# Substitutions in a minibinder against a HIT domain-containing protein

The target is a HIT domain-containing protein from a Pelagibacteraceae bacterium.

Target sequence: MKSPFYEKEKIAENEHAFAVYDKYPVTEGHTLVVPKKEITDLFELEAEEYHACFDLVKQVRKILIDVYQPQGFNVGINNSPVAGQTVPHAHIHIIPRYEGDVKNPRGGIRNIIPEKGDY

Starting minibinder: SNELEKKVRRARNVKEVKEALRETKRMRKPAAKQFEDLIQGSTSSSPSVRAEKQELIKYAKFLRKMTKMLKAKLKKYKGHHGDDDDDDDVDD

In silico complex, binder last:
Amino acid sequence: MKSPFYEKEKIAENEHAFAVYDKYPVTEGHTLVVPKKEITDLFELEAEEYHACFDLVKQVRKILIDVYQPQGFNVGINNSPVAGQTVPHAHIHIIPRYEGDVKNPRGGIRNIIPEKGDY
Amino acid sequence: SNELEKKVRRARNVKEVKEALRETKRMRKPAAKQFEDLIQGSTSSSPSVRAEKQELIKYAKFLRKMTKMLKAKLKKYKGHHGDDDDDDDVDD
């Protein structure tokens, strides 16, 4: 059985990757870019597949800007269980950010380690 | 969309710009919902689904364009008069 991402409707896709909404969105428009190859470690993709994923990230960003009008984005990858990967199919998170959605956005992705986002 | 664009072009003061902004903002969430519903309700990509997806993106882009024009007008008219102390951000 293929990973659960294949059963979701696509926001966009290209030759080697597709984009779907996250089932548990952190913000409105939270999207995943997923390689069509079912591989756990994103960095083991062939160059063409790897580039296709990031080309699609750019494309999805444009769609999300038009649809949701966010003021920013966080883009990230949970690569391996120690980094929080729970589905063994690589995926890139695209999280739209809206002014006021947190009290203090300073630190950004540093906040994945609690108390390390304050610098 | 033609009627909203005329309203945006005709807005000449802070009050009219804010009214047009509220109207444009009111249209954004339903448009996003239509896009989300199309994606969530489609089991396959077909020429008709792809065409509808592009039309919804085009409409969303139009609304974003109207919002940008109105925000620029708001800055212009507030700068000339400086008389609007209730400066609510109508774009969420």
């Amino acid at each position: 059985m293929k990973s659960p991402f294949y059963e979701k409707e696509k926001i966009a896709e290209n030759e080697h990757a597709f984009a779907v909404y996250d089932k548990y969105p952190v913000t409105e428009g939270h999207t995943l870019v997923v390689p069509k190859k079912e591989i756990t470690d994103l960095f083991e993709l062939e160059a063409e597949e790897y580039h296709a994923c990031f080309d699609l990230v750019k494309q999805v960003r444009k769609i999300l800007i038009d649809v949701y009008q966010p003021q920013g984005f966080n883009v990230g990858i949970n690569n391996s269980p120690v980094a929080g990967q729970t589905v063994p199919h690589a995926h890139i998170h695209i999280i739209p950010r809206y002014e006021g959605d947190v009290k203090n956005p300073r630190g950004g992705i540093r906040n994945i380690i609690p108390e390390k986002g304050d610098y | 969309s033609n009627e909203l664009e005329k309203k945006v072009r005709r807005a000449r003061n802070v009050k009219e710009v804010k009214e047009a902004l509220r109207e444009t903002k009111r249209m954004r969430k339903p448009a996003a919902k239509q896009f989300e519903d199309l994606i969530q309700g489609s089991t396959s990509s077909s020429p008709s689904v792809r065409a509808e997806k592009q039309e919804l993106i085009k409409y969303a882009k139009f609304l974003r364009k109207m919002t940008k024009m109105l925000k620029a007008k708001l800055k212009k008219y507030k700068g000339h008069h400086g008389d609007d102390d209730d400066d609510d951000d109508v774009d969420d």

All structures and changes in binding described here are computational predictions, not measurements.

## Arg64Asp

Arg64Asp, in the binder's third helix, is predicted to diminish binding sharply. The original arginine forms a salt bridge with target Asp66 and lies against target Ile65 and Gln69. With aspartate, the complex can no longer be modelled reliably. A short, negative side chain probably gives up the arginine's reach while repelling Asp66. The starting design remains the best so far.

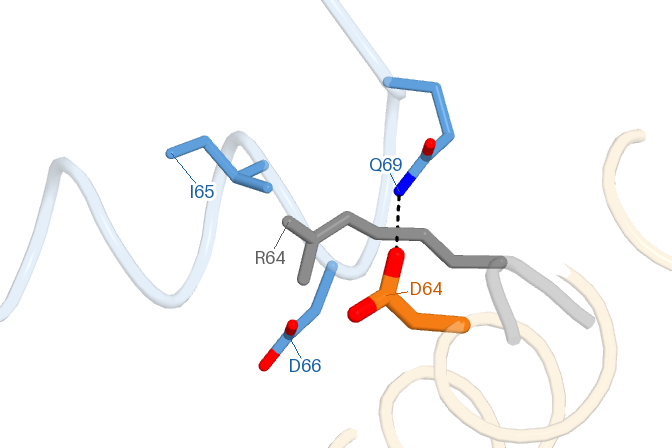
Arg64Asp beside target Ile65, Asp66 and Gln69, with the old side chain in gray, the new one in orange and target residues in blue. These views use one predicted model apiece and draw its polar contacts as dashes; some don't hold up in repeat predictions, and the text doesn't count them.

## Gln40Glu, Leu63Ala and Thr67Ile

Together, Gln40Glu, Leu63Ala and Thr67Ile greatly diminish predicted binding. Gln40, in the binder's second helix, rests against target Tyr21, while Leu63 and Thr67 in the third helix only graze target Gln69. The variant has no dependable bound arrangement. Added negative charge, lost hydrophobic bulk or a missing hydroxyl could each contribute, but their effects cannot be separated. None is kept.

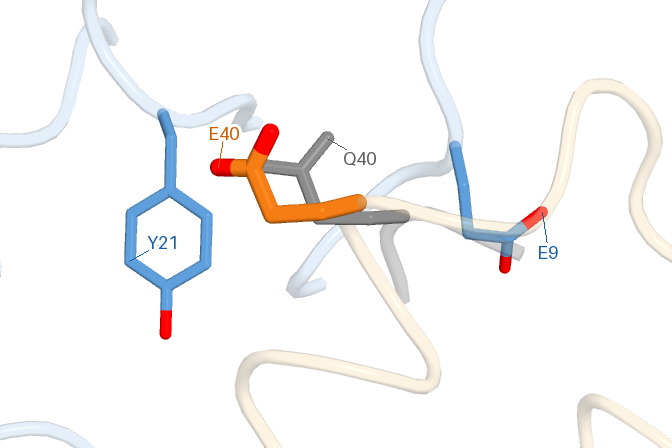
Gln40Glu with target Glu9 and Tyr21.

## Ile39Tyr

A large drop in binding is predicted for Ile39Tyr, in the second helix. Isoleucine fits against target Glu9, Ile11 and Tyr21. Tyrosine keeps these neighbors and also reaches target Lys10.

Farther along the helix, however, binder Arg28 loses its salt bridge to target Glu28, its hydrogen bond to the backbone of target Val67 and its contact with target Tyr68, gaining only a hydrogen bond to target Gln69. The bulky ring may alter how the whole helix sits. Ile39 stays.

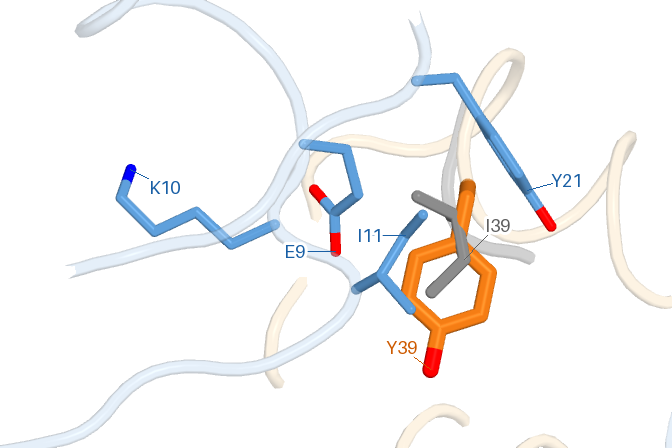
Ile39Tyr among target Glu9, Lys10, Ile11 and Tyr21.

## Ser48Ala, Ile57Leu and Lys61Ser

The combination of Ser48Ala, Ile57Leu and Lys61Ser, all in the third helix, is predicted to boost binding. Position 48 has no persistent target contact in either form. Ile57 sits against target Ile63, whereas leucine only brushes Ile63 and Val67. Likewise, Lys61 lies against target Asp66, which serine scarcely reaches.

Although these direct contacts become lighter, binder Arg64 now nestles against target Asp66, and binder Thr67 against target Gln69. Binder Arg28 loses its salt bridge with target Glu28. The helix may settle more favorably, and alanine and leucine generally suit helices well, but no single substitution can take the credit. All three are carried forward in the new best design so far.

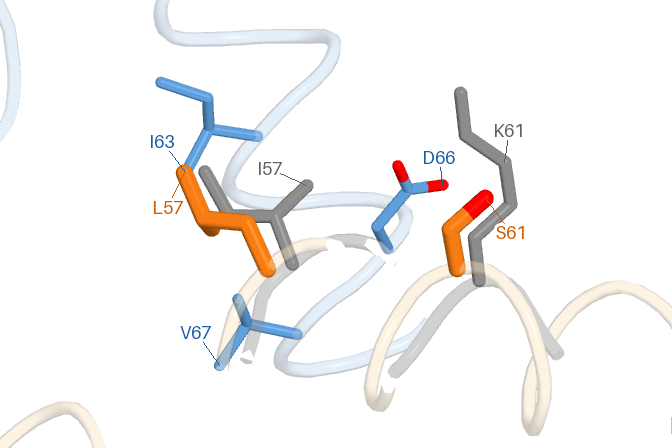
Ile57Leu and Lys61Ser near target Ile63, Asp66 and Val67.

## Lys76Phe

Lys76Phe, late in the third helix, is predicted to diminish binding severely. The lysine makes no lasting contact with the target, yet the variant yields no trustworthy model of the complex. The contacts do not explain this. One possibility is that exchanging a charged side chain for an aromatic one disturbs the binder's own structure. Lysine is retained.

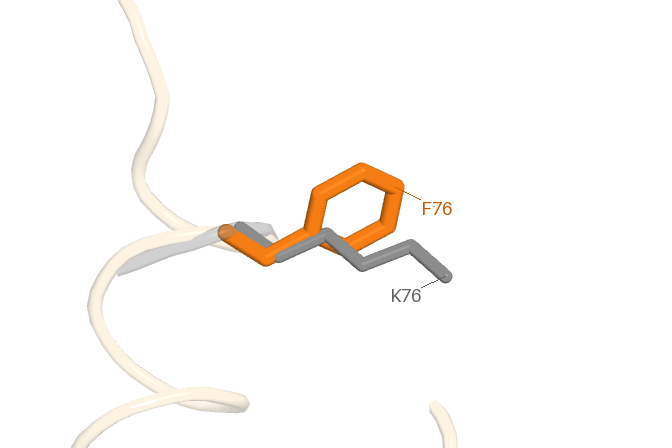
Lys76Phe overlaid on the earlier design's pose, with no target residue near enough to show.

## Ala60Ser

Predicted binding is essentially unchanged by Ala60Ser. Both side chains sit against Asp66 and Val67 of the target's helix, although binder Thr67 loses its contact with target Gln69 in the variant. This third-helix site seems to accommodate a small hydroxyl group without benefiting from it. The best design so far keeps alanine.

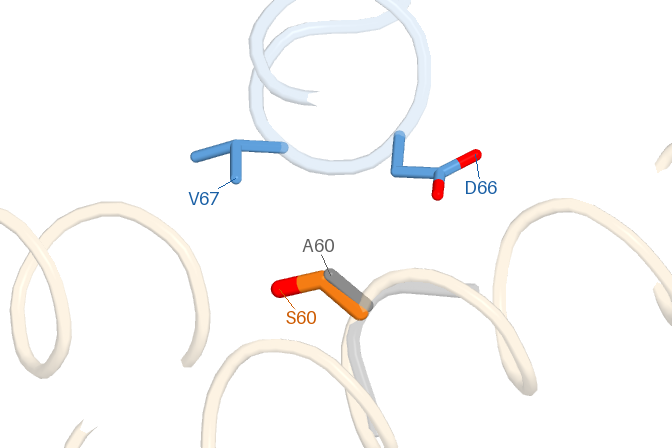
Ala60Ser against target Asp66 and Val67.

## Asp92Glu

Asp92Glu, at the end of the binder's acidic tail, makes little difference to predicted binding. Aspartate has no stable partner on the target, and the longer glutamate makes only glancing contact with target Gln71. Preserving the charge at a probably mobile terminus would be expected to matter little. The substitution is not adopted.

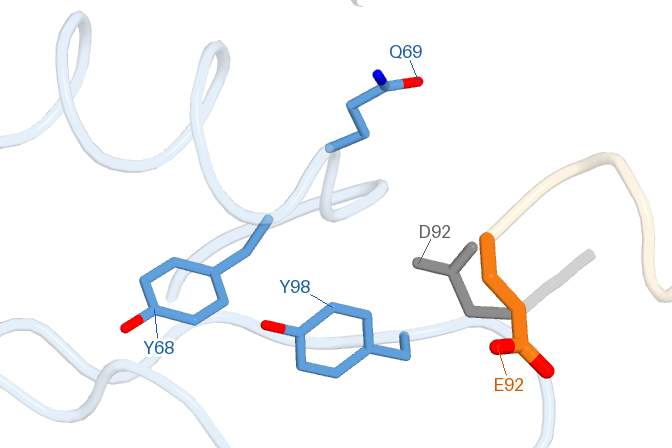
Asp92Glu with target Tyr68, Gln69 and Tyr98.

## Ala32Leu

In the second helix, Ala32Leu is predicted to diminish binding. Alanine lies against target Tyr68. Leucine touches target Val67 as well, and binder Leu57 closes in on target Ile63.

These gains come with losses: binder Phe35 parts from target Ile11, binder Glu36 no longer rests on target Tyr21, and binder Arg64 loses its salt bridge to target Asp66. The larger side chain may act as a wedge where alanine allows a close approach. Ala32 remains.

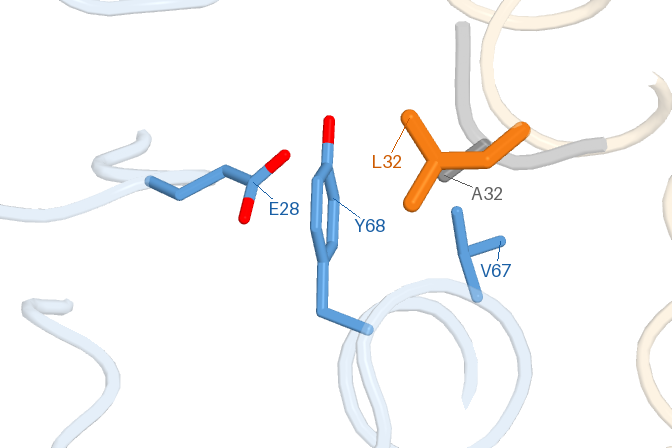
Ala32Leu near target Glu28, Val67 and Tyr68.

## Ile39Lys

With Ile39Lys, predicted binding falls steeply. Isoleucine's contacts with target Glu9, Ile11 and Tyr21 give way to a complex too uncertain to interpret. Although lysine could in principle pair with Glu9, its charge is probably costly beside the nonpolar surfaces of Ile11 and Tyr21. Taken with the tyrosine variant, this suggests that the site favors a compact hydrophobic side chain, and isoleucine is kept.

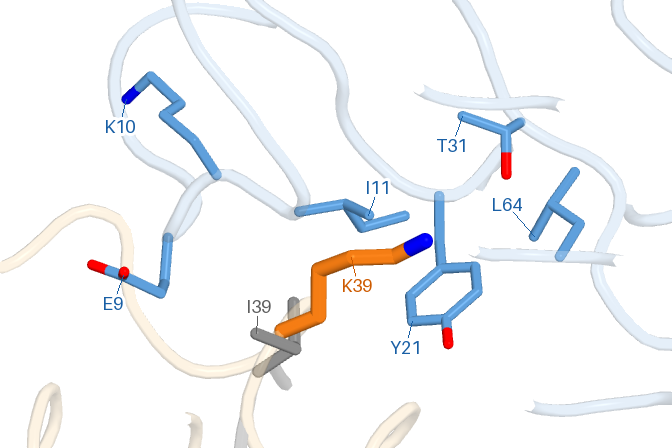
Ile39Lys overlaid on the earlier design's pose, with target Glu9, Lys10, Ile11, Tyr21, Thr31 and Leu64.

## Gln40Asn

Gln40Asn, near the end of the second helix, is predicted to boost binding. In the best design so far, glutamine only skims target Tyr21. The asparagine instead makes a hydrogen bond with target Lys8 that involves the backbone.

The binder's following loop also engages the target: Ser42 forms a backbone-to-backbone hydrogen bond with target Glu9, and Ser45 hydrogen-bonds to the same residue. Asparagine often suits helix ends and turns, so it may help this loop align with the target's loop. This variant becomes the best design so far.

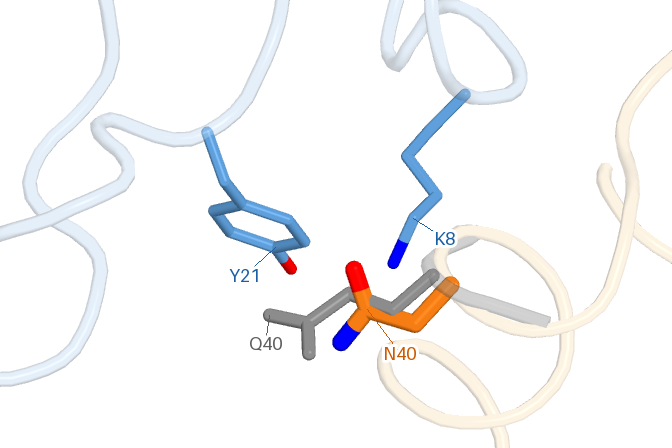
Gln40Asn beside target Lys8 and Tyr21.

## Ala31Leu

Ala31Leu is predicted to diminish binding substantially. This second-helix alanine has no regular target contact. Leucine reaches target Val67, but the binder adopts a different pose. As at position 32, extra bulk seems to conflict with the close seating of the helix, so a new hydrophobic contact does not amount to a better interface. Alanine stays.

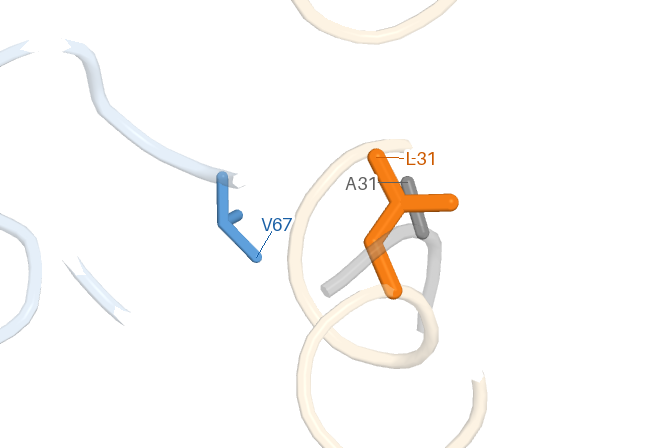
Ala31Leu with target Val67, the old binder overlaid on the new pose.

## Glu55Ala

Predicted binding diminishes with Glu55Ala, in the third helix. Neither side chain contacts the target consistently. Elsewhere, binder Ser45 gains a backbone hydrogen bond with target Glu9, while binder Thr67 loses a hydrogen bond to target Gln69. The effect appears indirect, and these small shifts do not establish its cause. Glu55 is retained.

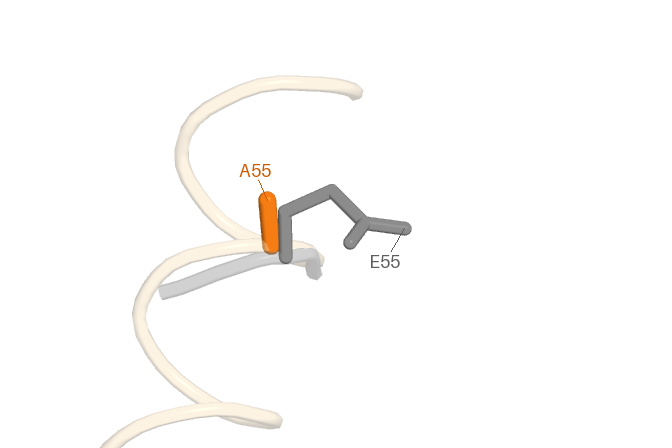
Glu55Ala, with no target residue close enough to appear.

## Glu36Lys

The charge reversal Glu36Lys, in the second helix, is predicted to diminish binding greatly. Glutamate lies against target Tyr21 and Tyr68 and hydrogen-bonds to Tyr68, despite being close to the similarly charged target Glu28.

Lysine removes that like-charge pairing but forms no salt bridge in its place. It keeps only the Tyr21 contact, while binder Ser45 gains a backbone hydrogen bond with target Glu9. Glutamate can accept a hydrogen bond from a tyrosine hydroxyl and lysine cannot, so the link to Tyr68 probably outweighs the nearby repulsion. The substitution is dropped.

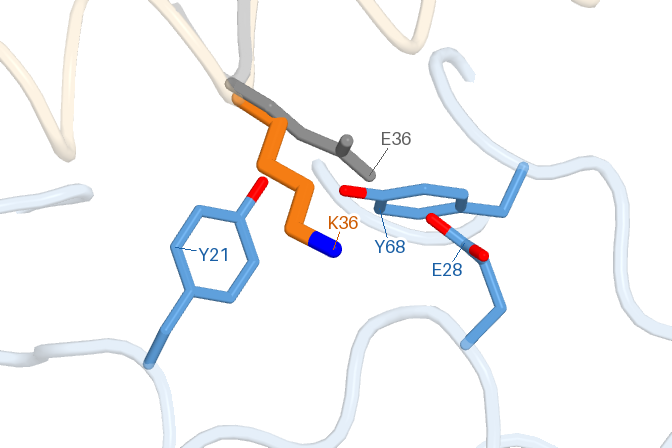
Glu36Lys among target Tyr21, Glu28 and Tyr68.

## Arg12Ser, Ser44Glu and Lys76Phe

A variant combining Arg12Ser, Ser44Glu and Lys76Phe has greatly diminished predicted binding. In the binder's loops, Arg12 has no sustained target contact and Ser44 lightly touches target Glu9. Lys76 also lacks a steady partner on the target.

No reliable bound structure emerges. Glu44 might repel target Glu9, but Lys76Phe had a similar effect alone, so the result says little about either loop substitution. None is carried forward.

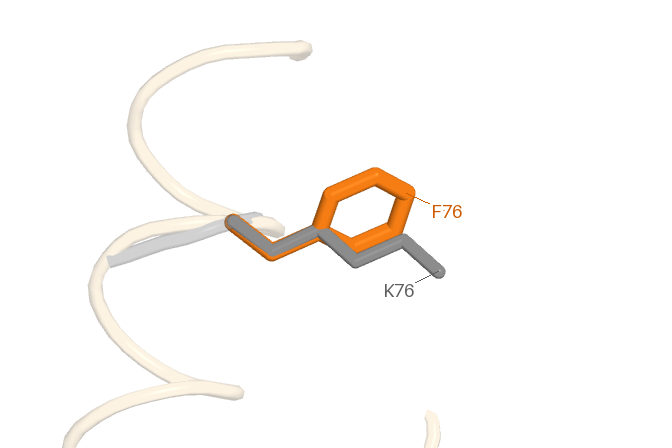
Lys76Phe overlaid on the earlier design's pose, without any target residue in drawing range.

## Glu36Ala

Glu36Ala is predicted to diminish binding strongly. Alanine only just reaches target Tyr21 and Tyr68 and cannot replace glutamate's hydrogen bond to Tyr68. The binder shifts, and hydrogen bonds are lost from its Asn40 to target Lys8, its Ser45 to target Glu9 and its Thr67 to target Gln69.

Both lysine and alanine relieve the like-charge pairing with target Glu28, and both lose the grip on Tyr68. This supports the inference that Glu36 anchors the helix, and it stays.

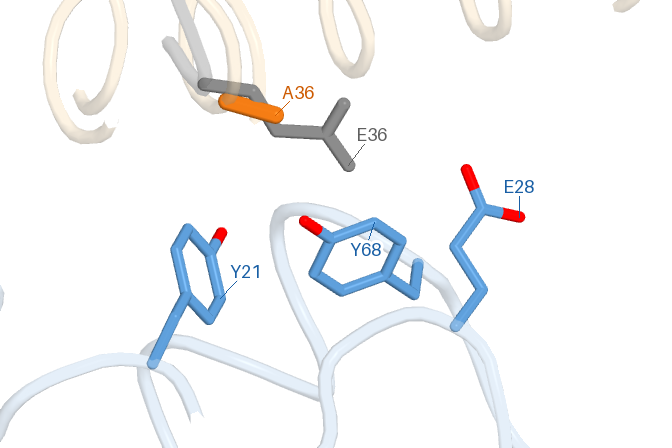
Glu36Ala near target Tyr21, Glu28 and Tyr68.

## Glu19Asp

Glu19Asp leaves predicted binding about where it was. Neither residue has a steady target contact from this early position in the second helix. Shortening the side chain while keeping its charge appears to be tolerated, but offers no gain, so glutamate remains.

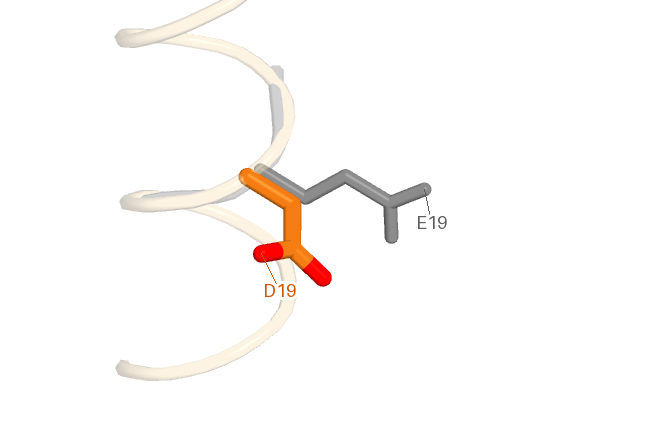
Glu19Asp, with no target residue near enough to draw.

## The final design

The best design overall is the Gln40Asn variant, which also carries Ser48Ala, Ile57Leu and Lys61Ser. It is predicted to bind better than the starting design, and its interface is modelled with confidence.

Final sequence: SNELEKKVRRARNVKEVKEALRETKRMRKPAAKQFEDLINGSTSSSPAVRAEKQELLKYASFLRKMTKMLKAKLKKYKGHHGDDDDDDDVDD

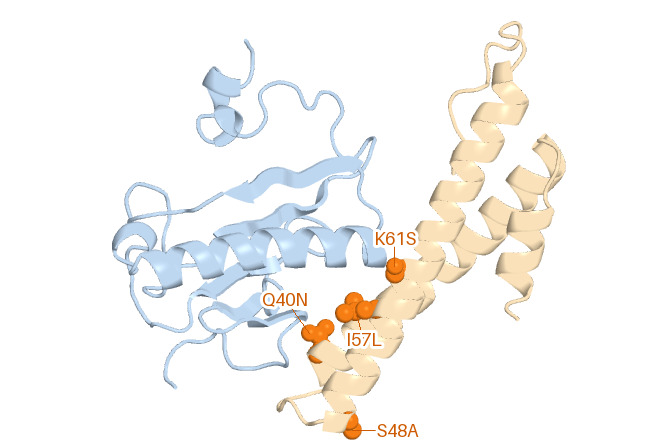
The final complex, with the target in pale blue, the binder in pale orange and side chains that differ from the start as orange spheres.

## What this target wants from a binder

The predictions favor a closely seated second helix. Binder Phe35 covers target Ile11, Tyr21 and Val67, and compact, hydrophobic Ile39 fits against target Glu9, Ile11 and Tyr21. Glu36 supplies length and a hydrogen-bond partner for target Tyr68, while Arg28 bonds to the backbone of target Val67. Positions 31 and 32 do better with alanine than leucine.

At the target's Lys8 to Lys10 loop, the models favor polar partners. Binder Asn40, Ser42 and Ser45 provide hydrogen bonds, and Lys53 forms a salt bridge with target Glu9 and bonds to the backbone of target Lys10. Along the target's helix, small Ala60 fits against Asp66 and Val67, with serine also tolerated. Long, positive Arg64 lies across target Ile65, Asp66 and Gln69, and binder Thr67 hydrogen-bonds to Gln69.

The predictions argue against extra bulk at binder positions 31 and 32, tyrosine or lysine at 39, lysine or alanine at 36, and aspartate at 64. They also favor keeping Glu55 and Lys76, even though neither has a steady contact with the target.